# Side-chain swaps in a minibinder for ADP ribosylation factor like GTPase 9

A histidine, whose ring can both pack against carbon and form hydrogen bonds, stands out in the site examined here on ADP ribosylation factor like GTPase 9. It sits on a helix, near a hydrophobic strand and a loop bearing an aspartate.

Target sequence: LPRSWLAVVAPATQNKQVLVLGLDGAGKTSVLHTLATNKVQRSVAPTQGFNAVCINNGNMQMEFLEIGGSEPFRSYWKMYLSKVLVLIFVVDSADHGRLSDAKEHLHQLIQKGPALPLVVFANKQDLEDAYSITDIHEVLGLSEIGDDRKLFLFGTHITQNGTDIPSSMQDARELIAQLVSEAQ

Starting binder sequence: METEEERVERYASALLEELERRGLPYEVERRENRVRIEANGAEVIISADSISLPYRPSRRGGIRGLQIYWYADLNDKNLRDLMAKIVER

Predicted starting complex, target first:
């Protein structure tokens, strides 16, 4: 992971349109896989390093880049913001103790950067102790972000493999494709 | 000059009046400088600088998405049109 991830970090970044960020354990990889395959696949471990996925939506091909959410990888988040067209931020709706950290990182991340469209996923809505999407809206201070970017919030969850995809994920995929198309 | 709380209440009251005019049931939760309204299977958040509305609310069941609209990007007609669409669902 240490020196080997440096070799992995050197991949070409010029074709990535969508950046997927969020704290470790938020479910970024599962959300990305669901978007990519139109099928649900549960991830049991945080992403270590970088994960690139190509998603085809009709006649449009979109390149996604997920960056790990643990502290060693967070320093790279801002580096890639200038290289993408859409930002996705994923939070664990049931991880109450870390939502304030997620807010802080989100706000710092979008401060002084390009005004990218922002899509927030309030993930793990299937858990009984998950905050509702309206509570996540408040806890993340989304109304404080300001009027210089398009902003969307989706509630979602990742179920067993198969075709049980929430309608919010289908809507989000269509929205992301539209946002990428408008930015090009 | 209208305070933030007065602005929030003005927008919330406009939506609630339309819901009542149409006989639609709703629930309201008031918090500091924001009002949450649940109606027609949708949740709406009204704050001092923005209104958050369901994204593609015609899809039933499951977890919903929201789009945050900034009042600075809207005129009064656009805002009224957005609110009217909530009640027409």
């Amino acid at each position: 992971l240490p020196r080997s991830w440096l070799a992995v970090v050197a991949p070409a970044t010029q074709n990535k349109q969508v950046l997927v960020l969020g704290l470790d354990g938020a479910g970024k990889t599962s959300v990305l896989h669901t978007l990519a395959t139109n099928k649900v696949q549960r991830s049991v471990a945080p992403t270590q390093g970088f994960n690139a996925v190509c998603i085809n939506n009709g006649n449009m091909q979109m390149e996604f880049l997920e960056i790990g959410g643990s502290e060693p990888f967070r320093s790279y988040w801002k580096m890639y913001l200038s290289k993408v067209l859409v930002l996705i931020f994923v939070v664990d709706s049931a991880d109450h103790g870390r939502l304030s950290d997620a807010k802080e990182h989100l706000h710092q991340l979008i401060q002084k950067g390009p005004a990218l469209p922002l899509v927030v996923f309030a993930n793990k809505q299937d858990l009984e102790d998950a905050y509702s999407i309206t509570d996540i809206h408040e806890v993340l201070g989304l109304s404080e972000i300001g009027d210089d970017r398009k902003l969307f919030l989706f509630g979602t969850h990742i179920t067993q493999n198969g075709t049980d995809i929430p309608s919010s994920m289908q809507d989000a995929r269509e929205l992301i494709a539209q946002l990428v198309s408008e930015a090009q | 000059m209208e305070t933030e709380e007065e602005r929030v209440e003005r927008y919330a009251s406009a939506l609630l009046e339309e819901l009542e005019r149409r006989g639609l049931p709703y629930e309201v939760e008031r918090r500091e400088n924001r009002v949450r309204i649940e109606a027609n299977g949708a949740e709406v958040i009204i704050s001092a600088d923005s209104i958050s509305l369901p994204y593609r609310p015609s899809r039933r069941g499951g977890i919903r998405g929201l789009q945050i609209y900034w009042y600075a990007d809207l005129n009064d007609k656009n805002l009224r049109d957005l609110m009217a669409k909530i009640v027409e669902r």

The structures and all effects on binding come from computational prediction, not from measurement.

The binder has 89 residues, so every residue numbered above 100 belongs to the target. At the start, the binder's fifth strand pairs with the target strand at L151 and L153, while its other strands face the helix carrying T134, H137 and E138. Each variant is made from, and compared with, the baseline: the best design so far.

## 1. What happens with I to R at position 45 and I to T at position 63?

The modelled interface deteriorates sharply. I45, on the binder's third strand, rests against T134 and H137, while loop residue I63 lies against Q125, G155 and T156. The variant has no reliable placement on the target. Putting a long, charged side chain in place of I45 may be costly, but either swap could be responsible. The starting design remains the baseline.

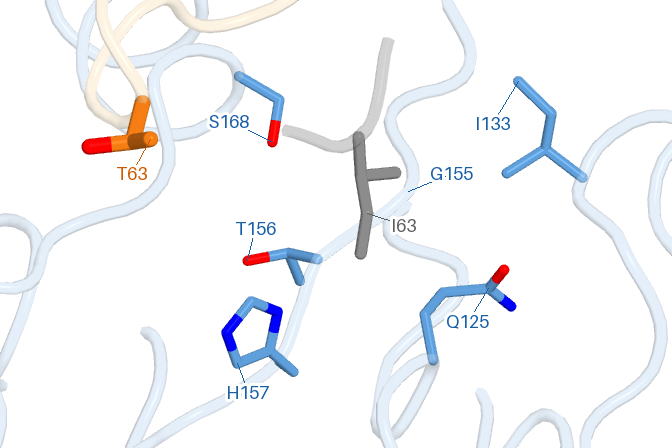
I to T at position 63, overlaid on the earlier pose, with the old side chain gray, the new one orange and target residues including Q125, G155 and T156 blue. Here and below, any dashes link polar atoms that lie close in one sampled model; the text goes by what most predictions agree on, which may be fewer bonds.

## 2. What comes of S to L at position 47 and R to D at position 59?

This pair is predicted to be strongly deleterious and is dropped. Both positions lie in binder loops: S47 only grazes S143, and R59 has no lasting target contact. Leucine adds bulk and aspartate reverses a charge, but these sparse contacts do not explain why the variant cannot be placed with confidence.

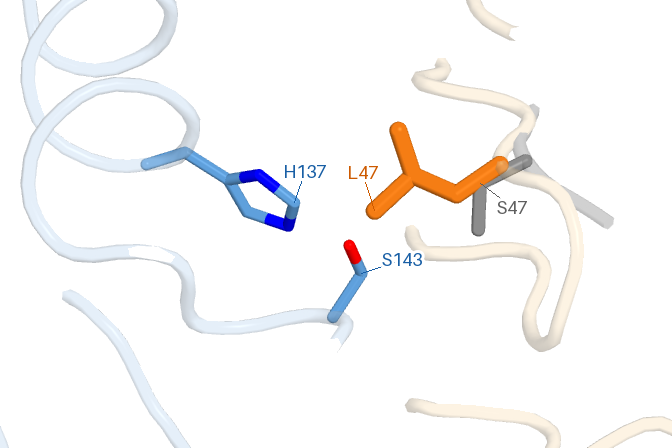
S to L at position 47, overlaid on the earlier pose beside target H137 and S143.

## 3. How do I to S at position 63 and W to L at position 70 fare?

The modelled interface deteriorates greatly, and the baseline stands. W70, on the fifth strand, spreads across S143, G146, D147 and L151 and hydrogen-bonds to the target's loop backbone. Leucine has neither its broad ring nor its ring NH, which may be why no dependable pose emerges. Serine also removes the hydrophobic bulk of I63, so the cause is not isolated.

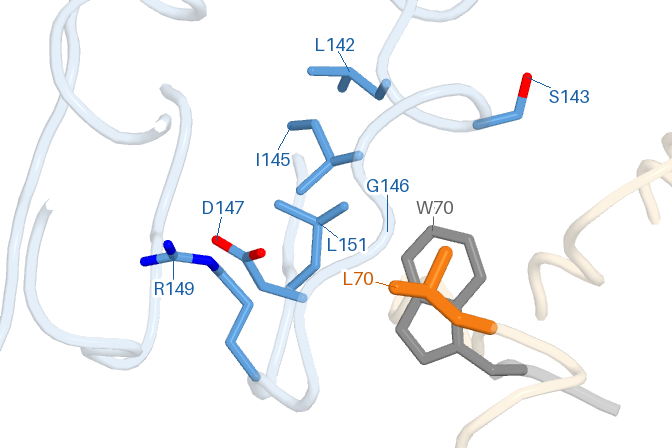
W to L at position 70, with target S143, G146, D147, R149 and L151.

## 4. What follows from R to A at position 59 and Y to N at position 69?

A large deleterious effect is predicted, and neither swap is kept. The variant's pose is uncertain, although neither R59 nor Y69 consistently touches the target in the baseline. Y69 might support the fifth strand within the binder's own fold, but the interface contacts offer no explanation.

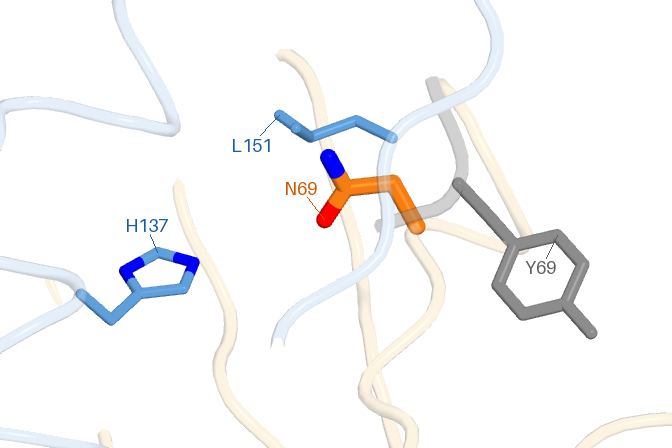
Y to N at position 69, overlaid on the earlier pose with target H137 and L151.

## 5. What do E to Y at position 43 and I to E at position 68 do?

They make the modelled interface deteriorate severely, so both are discarded. E43, on the third strand, leans on T134. I68, on the fifth, nestles against H137 and L151 and pairs with the L151 backbone. The variant has no trustworthy pose, plausibly because glutamate brings a charge against a hydrophobic strand, though the tyrosine may contribute.

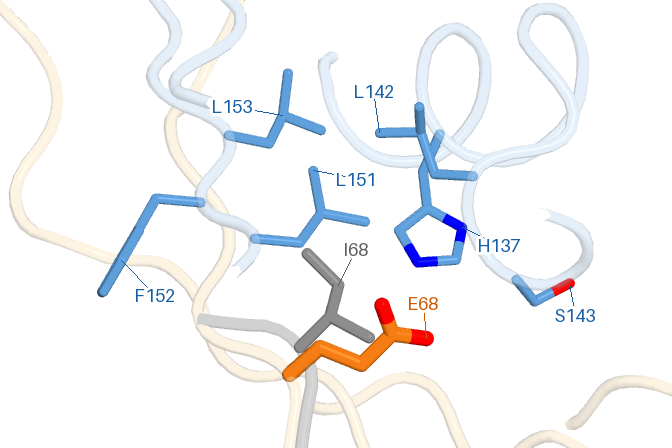
I to E at position 68, overlaid on the earlier pose among target H137, L151, F152 and L153.

## 6. What is the effect of R to K at position 56 and G to S at position 65?

Together they are predicted to be highly deleterious, leaving the baseline unchanged. In the binder's long loop, R56 forms a salt bridge with E174 and G65 brushes L153 and F154. Lysine keeps the charge with less reach, while serine needs more room than glycine and allows fewer backbone shapes. Either difference might account for the variant's unresolved placement.

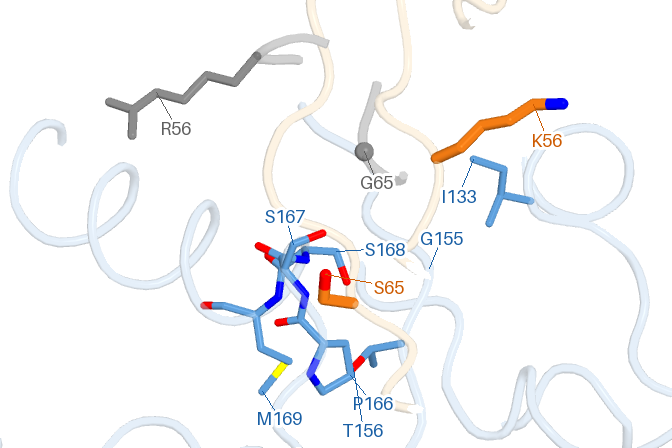
G to S at position 65 and R to K at position 56, overlaid on the earlier pose with target G155, T156, S167 and S168.

## 7. What happens with D to N at position 73 and I to V at position 86?

The modelled interface improves, and this variant becomes the baseline. D73, in a binder loop, holds a negative charge close to that of target D147. N73 is neutral and hydrogen-bonds to the D147 backbone. Position 86, on the second helix, has no regular target contact with either side chain. Trading repulsion for a hydrogen bond is the likelier explanation, although the swaps are not tested separately.

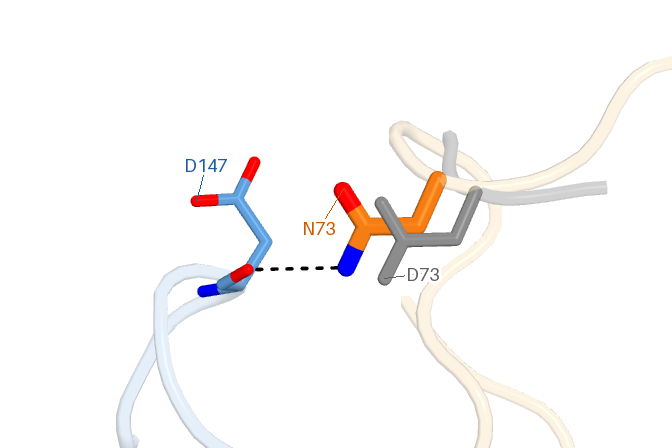
D to N at position 73, beside target D147.

## 8. How do R to K at position 34 and Y to E at position 55 fare?

The prediction is strongly deleterious, and neither is carried forward. R34, on the second strand, forms a salt bridge with E138. Loop residue Y55 lies against F152, F154, D171 and L175. Glutamate would take an aromatic ring from this largely hydrophobic patch and set a like charge near D171. That may explain the lack of a reliable pose, though the lysine could share the blame.

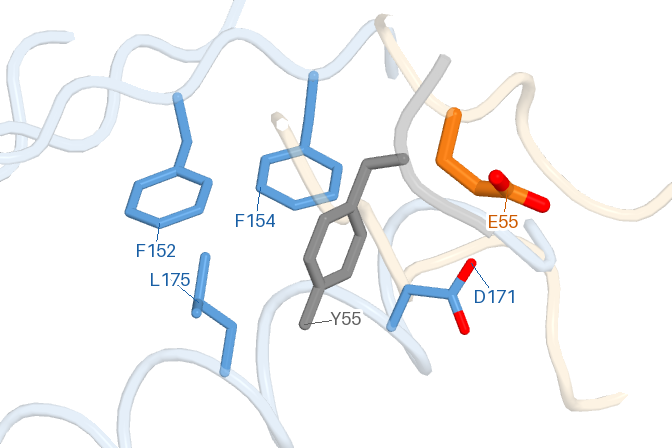
Y to E at position 55, overlaid on the earlier pose among target F152, F154, D171 and L175.

## 9. What comes of I to P at position 63?

This swap is predicted to be beneficial and joins the baseline. By this stage I63 has no persistent target contact, and P63 only skims S167 and S168. Elsewhere, binder R34 gains hydrogen bonds to H137 and the T134 backbone, while R64 loses its backbone pairing with G155. Proline restricts the backbone, so the benefit may come from a loop shape that seats the binder differently.

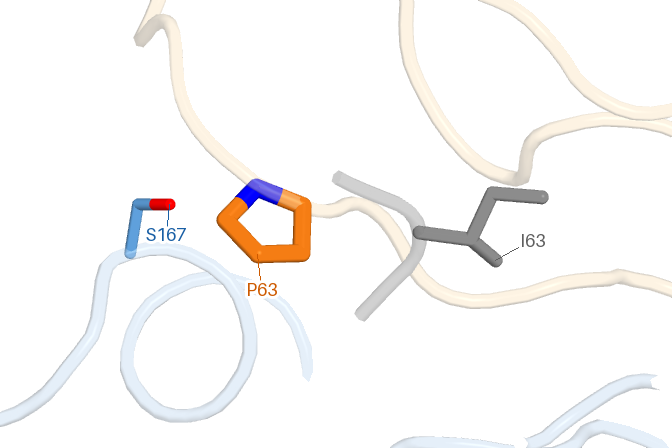
I to P at position 63 near target S167, with the old binder overlaid on the new pose.

## 10. What does G to Q at position 62 do?

It is predicted to be about neutral, and the baseline keeps its glycine. Either residue makes only glancing contact with S167. This loop position appears to have room for a longer, polar side chain without offering it a useful partner.

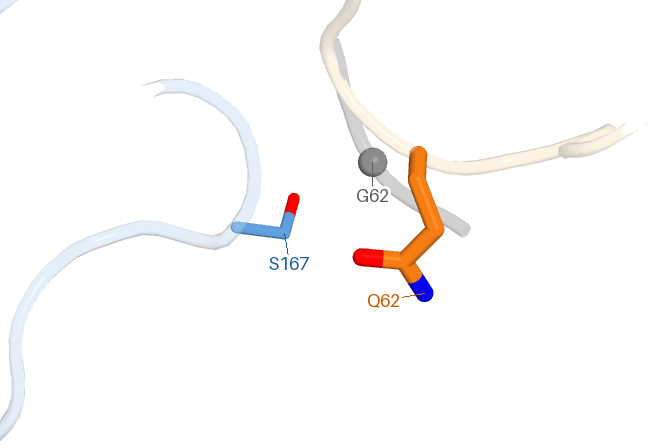
G to Q at position 62, beside target S167.

## 11. What follows from E to K at position 4 and I to V at position 68?

The modelled interface improves, and both swaps enter the baseline. I68 touches H137, L151 and F152. The smaller V68 keeps just the packing and backbone hydrogen bond with L151. Valine suits strands and may let the paired backbones settle more comfortably. Position 4, on the first helix, has no stable target contact before or after, but its charge reversal cannot be ruled out as a contributor.

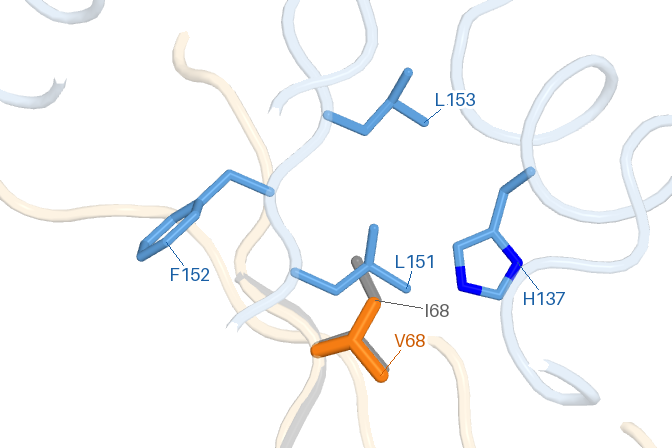
I to V at position 68, with target H137, L151, F152 and L153.

## 12. What is the effect of Y to N at position 55 and R to M at position 59?

The modelled interface deteriorates steeply, and the variant is set aside. Asparagine is probably too small and polar to replace Y55 against F152, F154 and L175. In this baseline R59 also hydrogen-bonds to Q170, a role methionine is poorly equipped for. With no credible pose to inspect, either loss may matter.

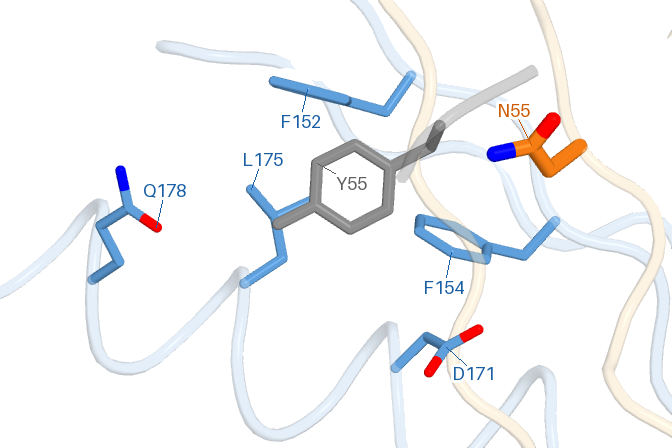
Y to N at position 55, overlaid on the earlier pose among target F152, F154, D171 and L175.

## 13. What happens with E to H at position 43 and I to T at position 45?

The pair is predicted to be very deleterious, so the baseline holds. H43 still leans on T134, but T45 keeps H137 and loses T134. Binder R34 loses its hydrogen bonds to T134 and H137, and W70 parts from target I145. New salt bridges from R36 to D135 and E138, and a hydrogen bond from S47 to S143, do not compensate. A smaller, more polar residue at 45 may seat the sheet less well on the helix, though H43 could also play a part.

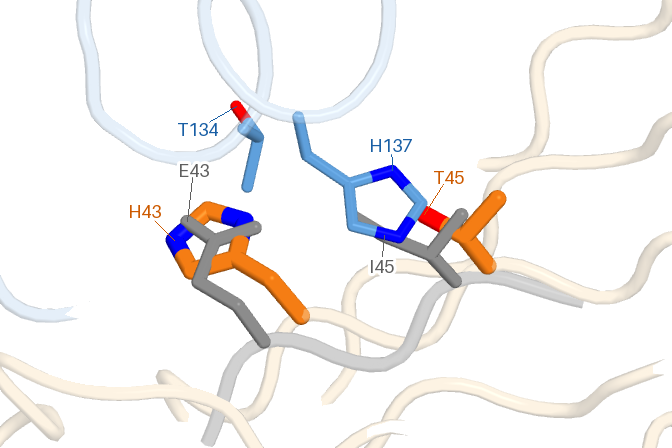
I to T at position 45 and E to H at position 43, with target T134 and H137.

## 14. What do I to R at position 45 and S to F at position 52 do?

With these swaps the modelled interface deteriorates drastically, and neither is retained. I45 and S52, on neighbouring strands, both meet H137, the first through packing and the second through a hydrogen bond. Phenylalanine removes the bonding hydroxyl, and both replacements are bulky. Crowding around the histidine may be why the variant finds no convincing pose.

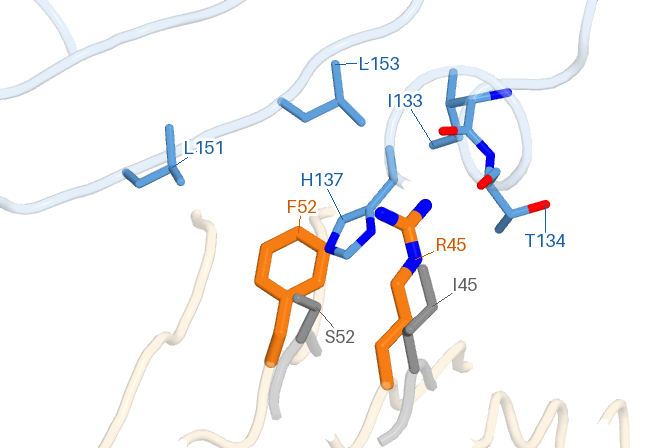
I to R at position 45 and S to F at position 52, overlaid on the earlier pose with target I133, T134 and H137.

## 15. How do S to N at position 52 and S to Q at position 58 fare?

They are predicted to be severely deleterious, and the baseline stays. S52 hydrogen-bonds to H137, whereas loop residue S58 has no consistent target partner. Asparagine can form hydrogen bonds too, so size or geometry at 52 may matter beyond polarity. This is tentative, since the variant's pose is uncertain and position 58 changes as well.

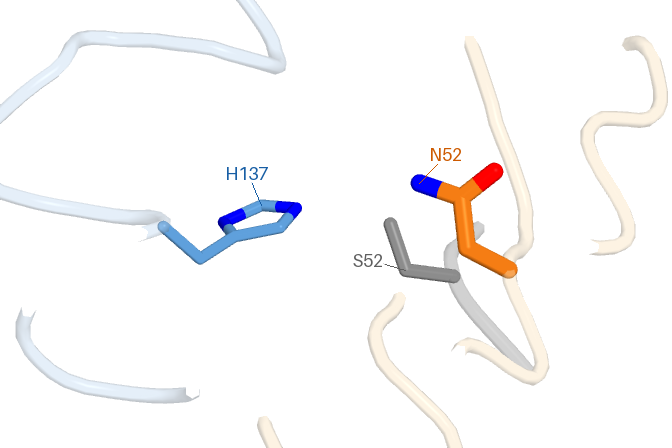
S to N at position 52, overlaid on the earlier pose beside target H137.

## 16. What comes of Y to F at position 55?

The modelled interface deteriorates, and tyrosine stays. F55 meets the same residues as Y55, namely F152, F154, D171 and L175, and binder R56 gains a salt bridge with D171. The contacts therefore do not explain the decline. The tyrosine hydroxyl may suit the polar rim of this patch, although no hydrogen bond from it to the target is seen.

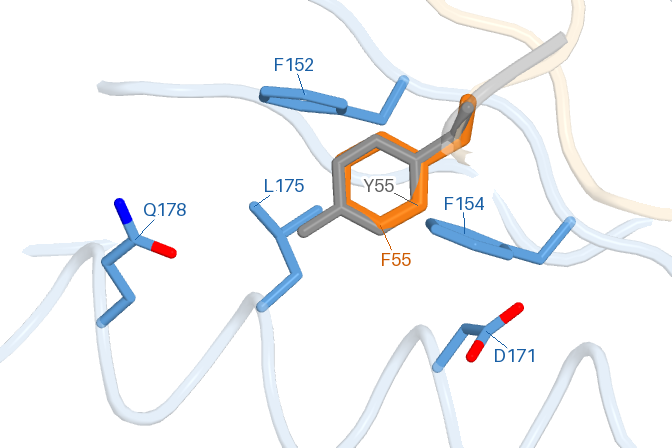
Y to F at position 55, among target F152, F154, D171, L175 and Q178.

## 17. What follows from I to T at position 45 and P to R at position 57?

A strongly deleterious effect is predicted, and both swaps are dropped. T45 loses H137 and only grazes T134, while R57 gives up the loop contact that proline makes with D171. Binder R31 loses its salt bridge with E138, and R34 its hydrogen bonds to T134 and H137, although R56 gains a salt bridge with D171. Variant 13 shows the same R34 losses, which points toward the shared threonine without isolating it.

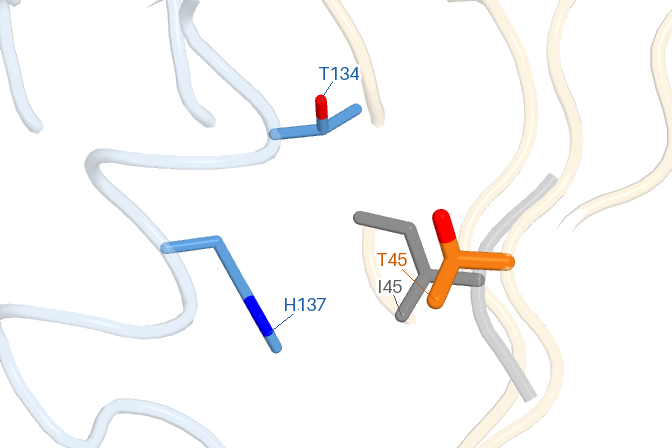
I to T at position 45, with target T134 and H137.

## The resulting design

The best design overall is variant 11, whose modelled interface is confidently placed and greatly improved over the start. It carries E to K at position 4, I to P at position 63, I to V at position 68, D to N at position 73 and I to V at position 86.

Final binder sequence: METKEERVERYASALLEELERRGLPYEVERRENRVRIEANGAEVIISADSISLPYRPSRRGGPRGLQVYWYANLNDKNLRDLMAKVVER

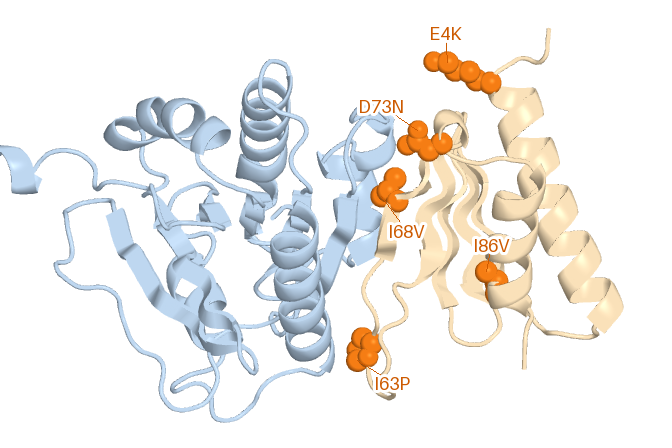
The whole final complex, with the target pale blue, the binder pale orange and the side chains that differ from the start as orange spheres.

## What this target wants from a binder

Along the target strand, the predictions favor backbone pairing supported by hydrophobic side chains, with binder L66 against L153 and a compact V68 against L151. Aromatic residues flank this pairing: W70 at the loop around G146, and Y55 on the patch of F152, F154 and L175, where tyrosine is preferred even to phenylalanine.

At the helix bearing H137, the favored arrangement is a hydrophobic I45 and a small, hydrogen-bonding S52, with R34 bonding to T134 and H137 and R31 pairing with E138. In the binder's loops, the predictions favor proline at 63 and a neutral hydrogen-bonding residue at 73, next to target D147.

They argue against acidic residues at 55, 68 and 73, smaller replacements for the aromatics at 55 and 70, charged or polar residues at 45, and added bulk at 52. Most of these warnings rest on paired swaps, so they are less certain than the preferences for P63 over isoleucine and Y55 over phenylalanine, each of which is tested alone.